Client: I have a nanobody and a target, and I'd like to understand what each mutation does. What is the target?

Consultant: It is Csm2, a type III-A CRISPR-associated protein from Haliscomenobacteraceae, and the sequence may be a single domain of it. Csm2 is a small subunit of the Csm complex, which defends bacteria and archaea against foreign genetic material.

Client: Here are the two starting sequences, each numbered straight along the chain as shown.
Target: MAYQRQKRGQNEHIQVPDFQKTWIQEGIKGDAITFAEKLGEKLAQERFTTSQIRNFYGELKRIQLKGIASHKSAFHLLRPKLAYAAKRAEKSGGRGANRFKDEIFKAHQAVNIDENGFEDRFQNFCDLCEAILAFHKASGGKD
Starting nanobody: QVQLVESGGGLVQPGRSLRLSCAASGYISIIVYMAWYRQAPGKQRELVASILDNGRTKYADSVKGRFTISRDNGKNTVYLQMNSLKPEDTAVYYCNVNGYMYWGQGTQVTVSS

In silico complex, binder last:
């Protein structure tokens, strides 16, 4: 069931908590969800659309489906894909894609793909991305 | 706006089981995260178990293997099956939705001979 909530004022300052690498290293907890909610709200305010990152997200889901252990190179290549997507979106006047990129780069680095335990950290990375995008949509964000 | 209603607490003997439930109602656009926290007198509130909308769960070490969290997305309800209860599980158990946004009033669980 879709939640109907009065939209926050368009000039309201949304404070996004700082990213914490422990969300990727140790798992998603309530503070990570608060971060994802505030970031999702901010992205909607900044007119971020999920179509702007379609190639990044499609590749992320492919890696998740196929298994990270055999797709480490594709994981590394997520960064240039997202950087390109953010650059394209910036040319269209959207600031939200760069904000998404900056936060996702912090989470991507925390996966530390060449160290033991990377599979769990990758799953935490996927969970955080999904939470951000879910809250973006819930806040009125467009595709 | 959003209301959380916990039930299922009570007084039980060690080794017995309880099942907590928490139903979320009101205007809810999305529920990404549902969790149970607990707080014993004089102690800080601690995470017991959590579950994401994609099904992934997390448990406190002290309850792994004994407690099971689950959710029914059609009813916006989260459950905590608590087996092999111990006196140290005695606490007020709180339902949480979406991180710091929504909290229940708590339900007392007391494990005593």
């Amino acid at each position: 069931m879709a939640y109907q909530r009065q939209k926050r004022g368009q000039n309201e300052h949304i404070q996004v908590p700082d990213f914490q690498k422990t969300w990727i290293q140790e798992g998603i907890k309530g503070d990570a969800i608060t971060f994802a909610e505030k970031l999702g709200e901010k992205l909607a305010q900044e007119r971020f659309t999920t179509s702007q990152i379609r190639n990044f997200y499609g590749e992320l889901k492919r890696i998740q489906l196929k298994g990270i252990a055999s797709h480490k190179s594709a994981f590394h290549l997520l960064r240039p894909k997202l950087a390109y997507a953010a650059k394209r979106a910036e040319k269209s006047g959207g600031r939200g894609a760069n904000r998404f990129k900056d936060e996702i780069f912090k989470a991507h680095q925390a996966v530390n793909i060449d160290e033991n335990g990377f599979e769990d950290r990758f799953q935490n990375f996927c969970d955080l991305c999904e939470a951000i995008l879910a809250f973006h949509k819930a806040s009125g964000g467009k595709d | 706006q959003v209301q959380l209603v916990e039930s299922g607490g009570g007084l039980v003997q060690p080794g017995r089981s309880l099942r907590l439930s928490c139903a979320a109602s009101g205007y809810i656009s999305i529920i990404v995260y549902m969790a149970w926290y607990r707080q014993a007198p004089g102690k800080q509130r601690e995470l017991v178990a959590s579950i994401l909308d994609n099904g992934r769960t997390k448990y406190a070490d002290s309850v792994k293997g004994r407690f099971t969290i689950s959710r029914d997305n059609g009813k916006n309800t989260v459950y905590l099956q608590m087996n092999s209860l111990k006196p140290e599980d005695t606490a007020v158990y709180y339902c949480n939705v979406n991180g710091y946004m929504y909290w229940g009033q708590g339900t007392q669980v007391t494990v005593s001979s």
What does the site look like?

Consultant: It is mostly helical. One part runs from Glu26 to Glu37, including a short loop at Gly27, Ile28 and Lys29. Another runs from Asp120 to Ala138, and Lys61 sits at the edge. The surface mixes a greasy patch (Ile33, Ala131, Ala134, Phe135, Ala138) with acidic residues (Glu26, Glu37, Asp120, Asp127, Glu130).

In the starting model, the nanobody's CDR1 places Ile30 and Val32 against the greasy patch and Tyr33 over Lys29, Gly30 and Ile33. In CDR2, Leu52 rests on Asp127, while Asn54, Arg56 and Lys58 make polar contacts. In CDR3, Asn98 lies against Phe135 and Tyr100 sits near Gly30 and Asp31. Bear in mind that the structures and the binding outcomes alike are computed estimates; nobody has measured them.

Client: Each trial changes the incumbent, the best design so far. The first is K58R, in CDR2. Real talk, is it bad news for binding?

Consultant: No, good news: predicted binding rises, and K58R joins the incumbent. Lys58 hydrogen-bonds to the backbone of the target's Glu26. Arg58 keeps that bond and also lies against Gly27. Elsewhere, the binder's Tyr100 gains a hydrogen bond to Glu37 and gives up its contact with Asp31. Arginine's larger side chain, still positively charged, probably helps it cover more of this edge.

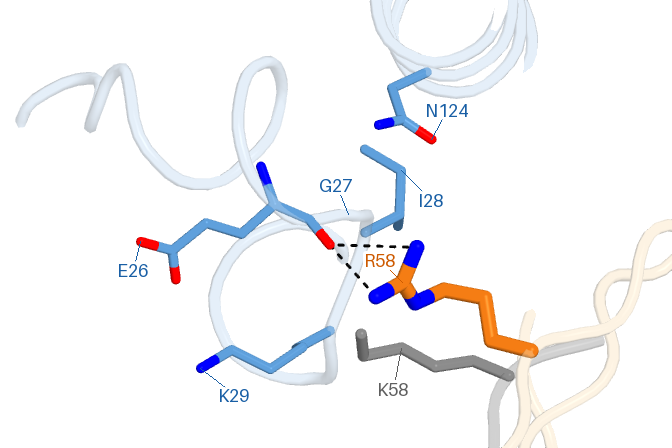
Close-up of K58R with target residues Glu26, Gly27, Ile28, Lys29 and Asn124; the old side chain is gray, the new one orange and the target's residues blue. Only one of the repeated predictions is pictured each time, with dashes for its possible hydrogen bonds; the text counts only contacts that most of the models share.

Client: Next is L52I, also in CDR2. Is binding better after it, or not?

Consultant: Not. It's predicted to be worse, so the incumbent stays as it was. Leu52 rests against the target's Asp127. With Ile52 the model settles into a different pose, where the new side chain only grazes Ala138. The two residues are equally greasy and equal in size, so the side chain's shape may matter here, though the contacts don't settle it.

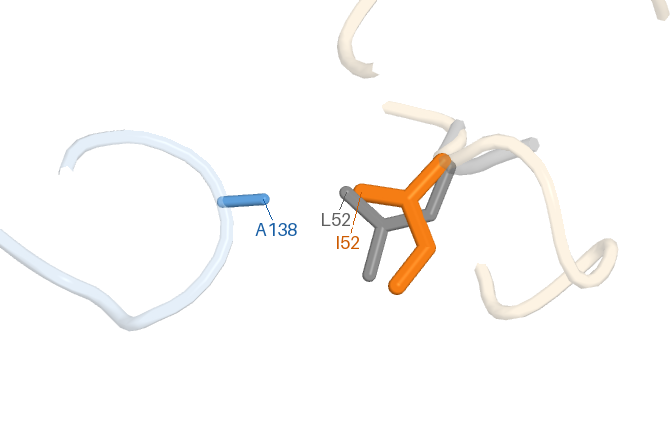
Close-up of L52I near target residue Ala138, with the old binder laid onto the new pose.

Client: Then N54I, a little further along CDR2. Is this variant worse at binding the target than the incumbent?

Consultant: Yes, it is far worse by prediction, and it is not kept. Asn54 hydrogen-bonds to two acidic target residues, Asp127 and Glu130. For Ile54 the model finds no binding pose it can trust. The likely reason is polarity: isoleucine's side chain cannot hydrogen-bond to those acids.

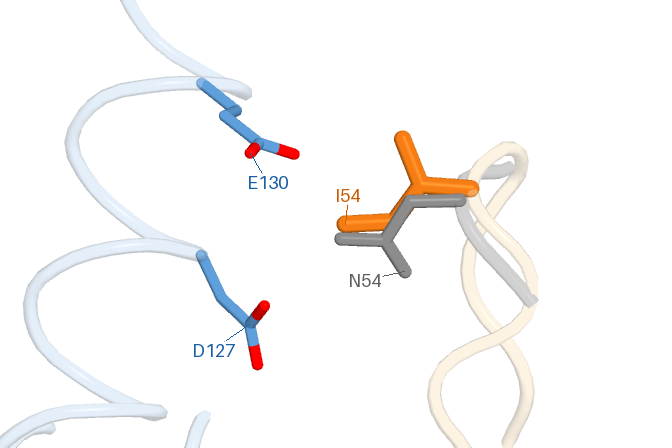
Close-up of N54I with target residues Asp127 and Glu130, the variant laid onto the earlier design's pose.

Client: Now CDR3, with G99H. How does it look for binding?

Consultant: Poor; predicted binding deteriorates sharply, and the incumbent is unchanged. Gly99 has no side chain and only skims the target's Gly30 and Thr34. Once histidine is there, the model no longer commits to a way of docking. The added bulk is the probable problem, since the glycine already sits close to the target.

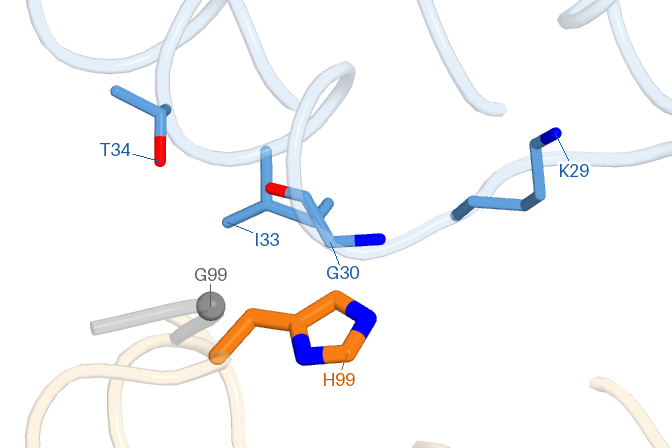
Close-up of G99H with target residues Lys29, Gly30, Ile33 and Thr34.

Client: At the same position, G99E. Is that an improvement over the incumbent for binding the target?

Consultant: No, it's a large step backward in the predictions, and it is dropped. Glu99 does make contacts that glycine lacks: it lies against the target's Gly30 and hydrogen-bonds to Thr34. But the pose shifts as well. New local contacts evidently don't make up for that, and size again looks like the likelier cause.

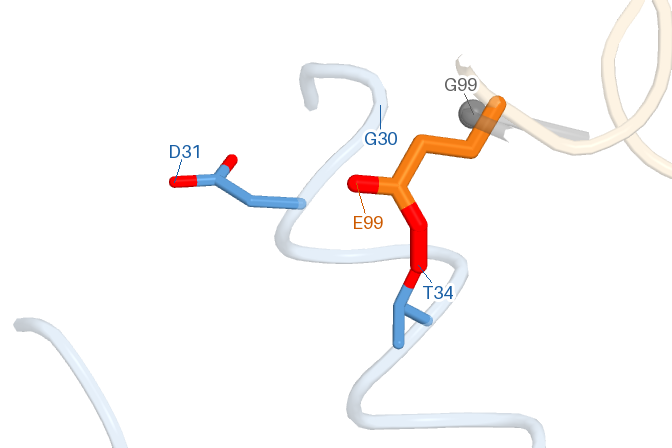
Close-up of G99E with target residues Gly30, Asp31 and Thr34.

Client: One residue earlier in CDR3 is Asn98. Any binding penalty from N98K?

Consultant: Yes, a heavy penalty is predicted, so the incumbent holds. In the incumbent, Asn98 sits against the target's Ile33. Lys98 leaves the model without a dependable pose, so there are no new contacts to read. Lysine is longer and carries a charge, and either could be unwelcome beside a greasy residue.

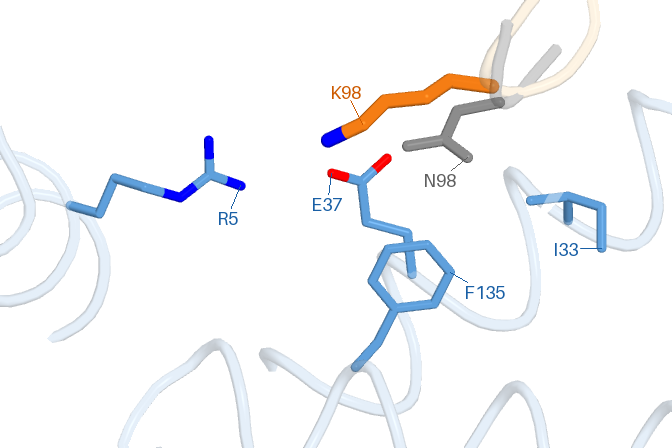
Close-up of N98K with target residues Arg5, Ile33, Glu37 and Phe135, the variant laid onto the earlier design's pose.

Client: If Ile33 is greasy, a greasy partner is worth asking about. Real talk, is N98L bad news for binding?

Consultant: Yes, predicted binding suffers badly, and the mutation is not carried forward. Asn98's contact with Ile33 is replaced by an unreliable pose. Leucine is about as large as asparagine but has no polar group, so this spot probably needs polarity even with a greasy neighbor.

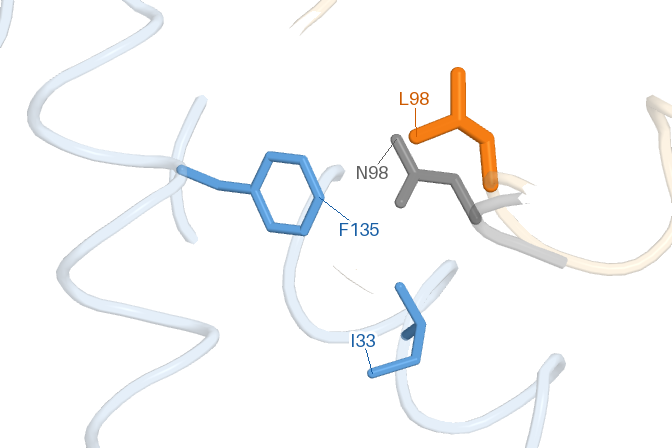
Close-up of N98L with target residues Ile33 and Phe135, the variant laid onto the earlier design's pose.

Client: Back to position 99 with G99L. Is binding better, or not?

Consultant: Not. It's far worse by prediction, and the incumbent stands. Gly99's light touch on the target's Gly30 and Thr34 gives way to a model with no settled pose. Histidine, glutamate and leucine differ in charge and polarity but share one thing, a sizeable side chain, so lack of room is the simplest inference.

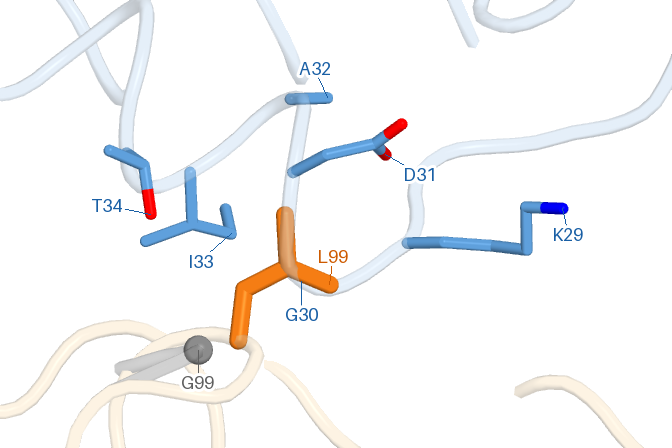
Close-up of G99L with target residues Lys29, Gly30, Asp31, Ala32, Ile33 and Thr34, the variant laid onto the earlier design's pose.

Client: Y102E swaps an aromatic for an acid near the end of CDR3. Is this variant worse at binding the target than the incumbent?

Consultant: No, it is far better by prediction, and Y102E joins K58R in the incumbent. Yet Tyr102 has no steady contact with the target, and neither does Glu102. The contacts therefore don't explain the gain, and I would not read a rule about target chemistry into it.

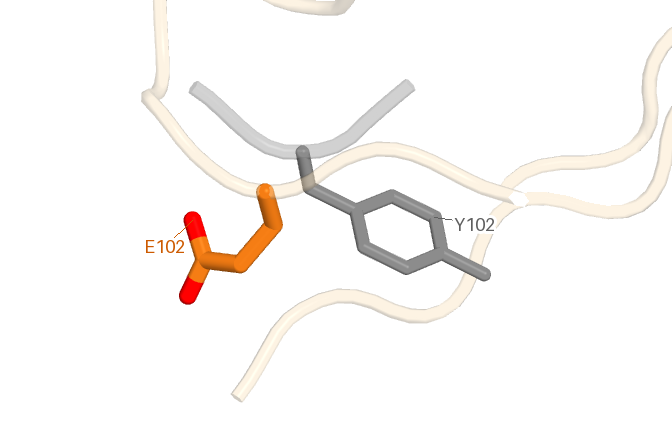
Close-up of Y102E, with no target residue close enough to be drawn.

Client: Back in CDR2, N54R puts a positive charge where Asn54 was. How does it look for binding?

Consultant: Promising: predicted binding improves, and the incumbent now carries K58R/Y102E/N54R. Asn54 hydrogen-bonds to the target's Asp127 and Glu130. Arg54 instead forms a salt bridge with Glu130 and lies against it. There are costs: Arg54 sits near Lys61, which has the same charge, and the binder's Val32 loses its contact with Ile33. The attraction to Glu130 probably outweighs them.

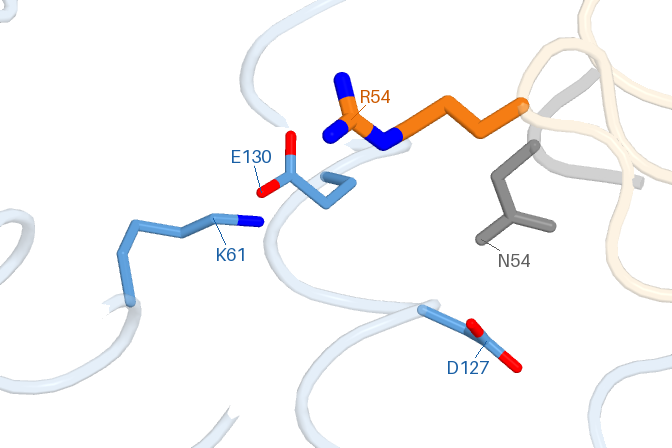
Close-up of N54R with target residues Lys61, Asp127 and Glu130.

Client: N98D returns to CDR3 with a residue very like asparagine. Is it an improvement over the incumbent for binding the target?

Consultant: No, it's a big step backward in the predictions, and it is left out. Asn98 touches the target's Ile33; with Asp98 the model gives no pose worth trusting. Aspartate nearly matches asparagine in size, so its negative charge is the likely trouble.

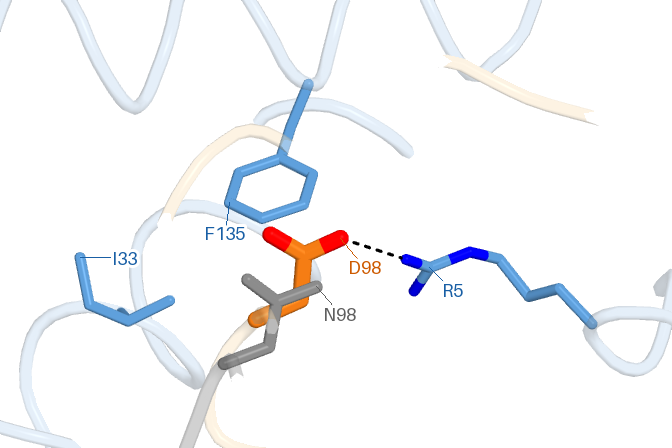
Close-up of N98D with target residues Arg5, Ile33 and Phe135.

Client: In CDR1, Y33G strips a large aromatic side chain down to nothing. Any binding penalty?

Consultant: Yes, a severe one is predicted, and the incumbent keeps its tyrosine. Tyr33 covers the target's Lys29, Gly30 and Ile33, and its side chain hydrogen-bonds to the backbone of Gly30. Glycine can do neither, and the model loses its grip on a single pose. Losing so much contact surface is the likely reason.

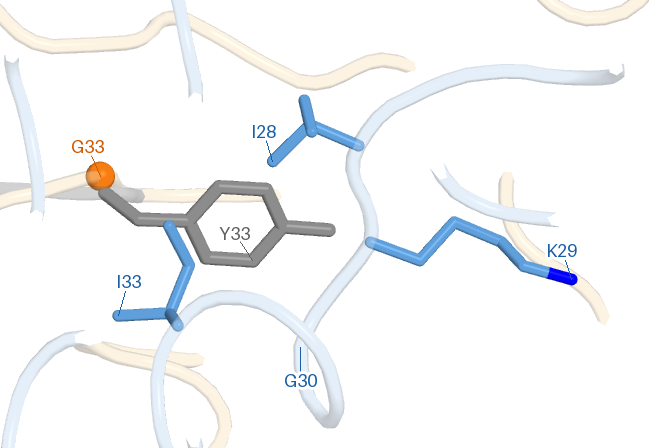
Close-up of Y33G with target residues Ile28, Lys29, Gly30 and Ile33, the variant laid onto the earlier design's pose.

Client: R56S shortens an arginine in CDR2. Real talk, is it bad news for binding?

Consultant: Yes, predicted binding suffers greatly, so Arg56 stays. That arginine forms a salt bridge with the target's Asp127, hydrogen-bonds to Asn124 and lies along Gln123. Ser56 keeps only a hydrogen bond to Asp127. The short, uncharged side chain probably cannot replace the arginine's reach and charge.

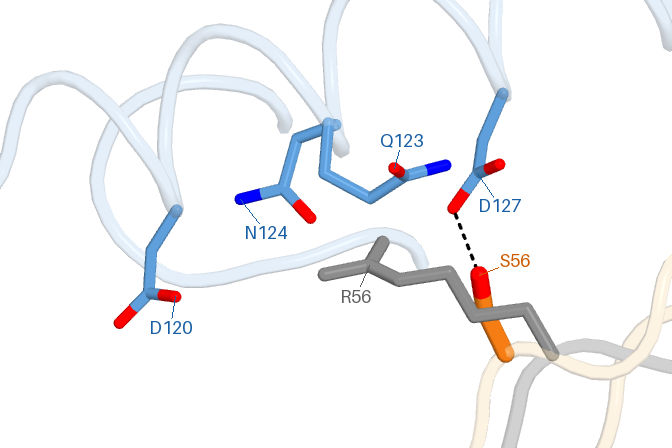
Close-up of R56S with target residues Asp120, Gln123, Asn124 and Asp127.

Client: S50V sits at the start of CDR2. Is binding better after it, or not?

Consultant: Not. It's predicted to be much worse, and the mutation is discarded. Ser50 just brushes the target's Ile28, and so does Val50. The changes are elsewhere: the binder's Val32 trades Ala131 for Ile33, and Arg58 loses its hydrogen bond to the backbone of Glu26. That loss may contribute, but the contacts don't show why valine would cause it.

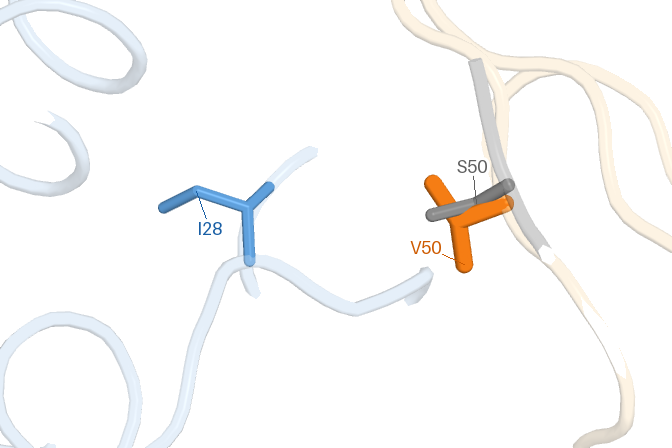
Close-up of S50V with target residue Ile28.

Client: L52F offers a larger greasy side chain in CDR2. Is this variant worse at binding the target than the incumbent?

Consultant: Yes, it is far worse by prediction, and Leu52 is retained. On paper the contacts grow: Leu52 touches only Asp127, while Phe52 reaches Ile28, Ile33 and Asp127, and the binder's Arg58 picks up a hydrogen bond to Asn124. The listed contacts don't account for the drop; crowding by the bulkier ring is one possibility.

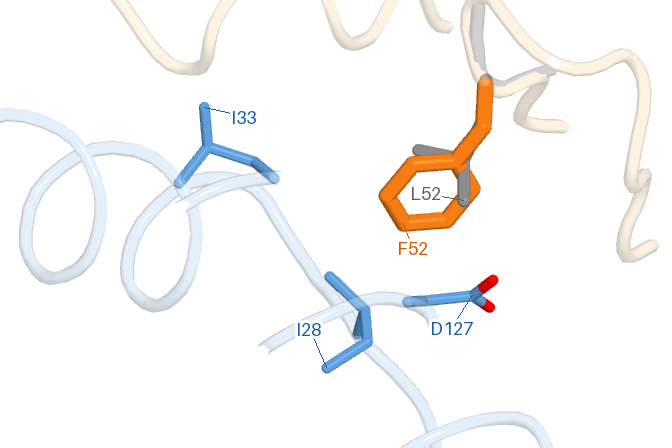
Close-up of L52F with target residues Ile28, Ile33 and Asp127.

Client: R56W trades the CDR2 arginine for a large aromatic. How does it look for binding?

Consultant: Poor; predicted binding deteriorates sharply, and the incumbent is unchanged. Arg56's salt bridge with the target's Asp127, its hydrogen bond to Asn124 and its contact with Gln123 give way to a model with no convincing pose. Tryptophan has bulk but no positive charge, so charge is probably what counts beside Asp127.

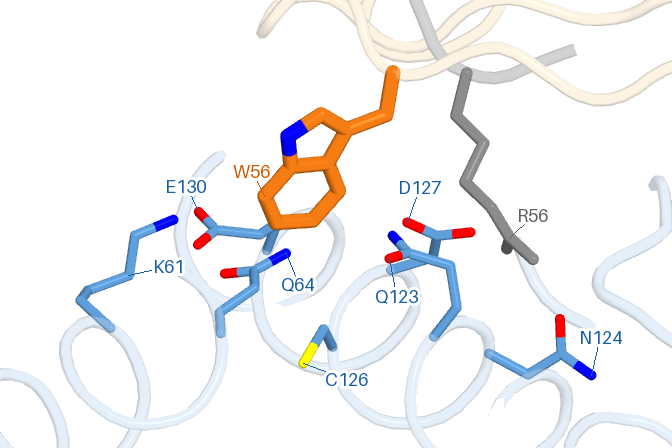
Close-up of R56W with target residues Lys61, Gln64, Gln123, Asn124, Cys126, Asp127 and Glu130.

Client: N98G removes the side chain at that CDR3 position altogether. Is it an improvement over the incumbent for binding the target?

Consultant: No, it's a long step backward in the predictions, and Asn98 remains. Its contact with the target's Ile33 disappears, and the model can't place the variant with confidence. Glycine offers no side chain to touch the target, which is probably part of the loss.

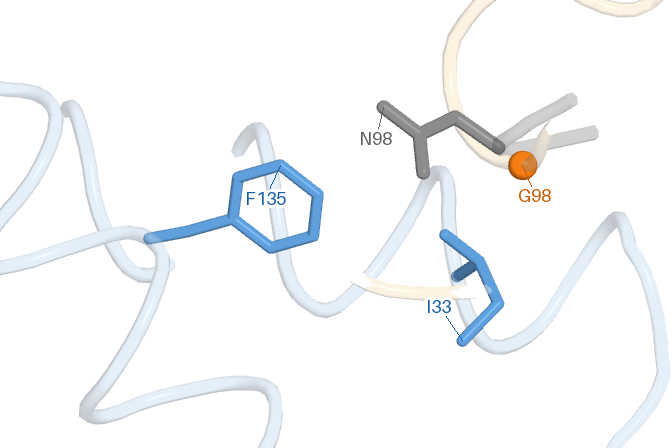
Close-up of N98G with target residues Ile33 and Phe135.

Client: L52N makes position 52 polar. Any binding penalty from it?

Consultant: Yes, a large penalty is predicted, and the incumbent keeps Leu52. The binder takes up a different pose. Instead of resting on Asp127, Asn52 lies against the target's Ala138 and hydrogen-bonds to its backbone. Losing a greasy side chain probably disfavors the original arrangement, and the new contacts don't compensate.

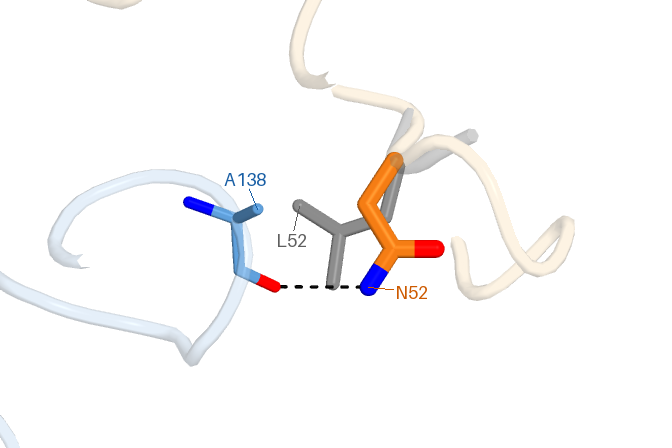
Close-up of L52N near target residue Ala138, with the old binder laid onto the new pose.

Client: Which design comes out on top?

Consultant: The best overall is the incumbent with K58R/Y102E/N54R, predicted to bind far better than the starting nanobody. Its modelled interface is confident, though whether it really binds is unknown.
Final nanobody: QVQLVESGGGLVQPGRSLRLSCAASGYISIIVYMAWYRQAPGKQRELVASILDRGRTRYADSVKGRFTISRDNGKNTVYLQMNSLKPEDTAVYYCNVNGYMEWGQGTQVTVSS

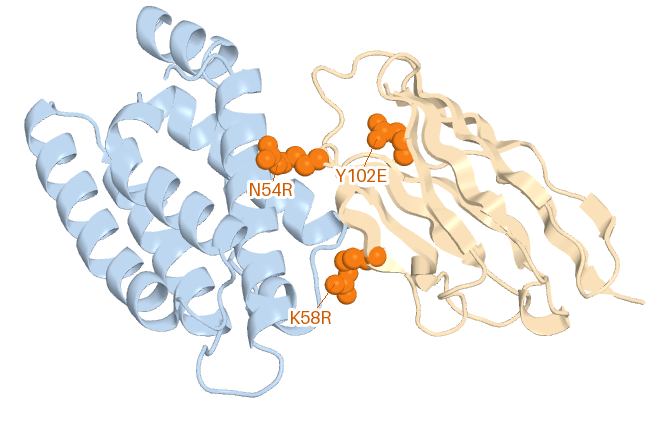
The whole final complex, with the target in pale blue, the binder in pale orange and the side chains that differ from the start as orange spheres.

Client: So what does this target want from a binder?

Consultant: The predictions favor positive charge in CDR2, facing the target's acidic helix. Arg56 belongs beside Asp127, where serine and tryptophan both fail. Position 54 needs a polar side chain that can engage Glu130: arginine does better than asparagine, and isoleucine fails. At 58, arginine improves on lysine while holding the backbone of Glu26.

They also favor keeping Tyr33 over Lys29, Gly30 and Ile33, although only glycine was tried in its place. Ile30 and Val32 cover the greasy patch around Phe135 in the final model, but neither was mutated, so their importance is untested.

Some positions tolerate little. Position 52 favors leucine over isoleucine, phenylalanine and asparagine. Position 98 favors asparagine: lysine, leucine, aspartate and glycine all fail, so neither charge, grease nor an empty space serves there. Position 99 favors glycine, and side chains as different as histidine, glutamate and leucine should be avoided. Ser50 is better left alone than changed to valine, for reasons the contacts leave unclear.

Finally, don't judge a mutation by its new contacts alone. G99E and L52F both gain some and are still predicted to bind far worse, while Y102E is predicted to help greatly without steadily touching the target at all.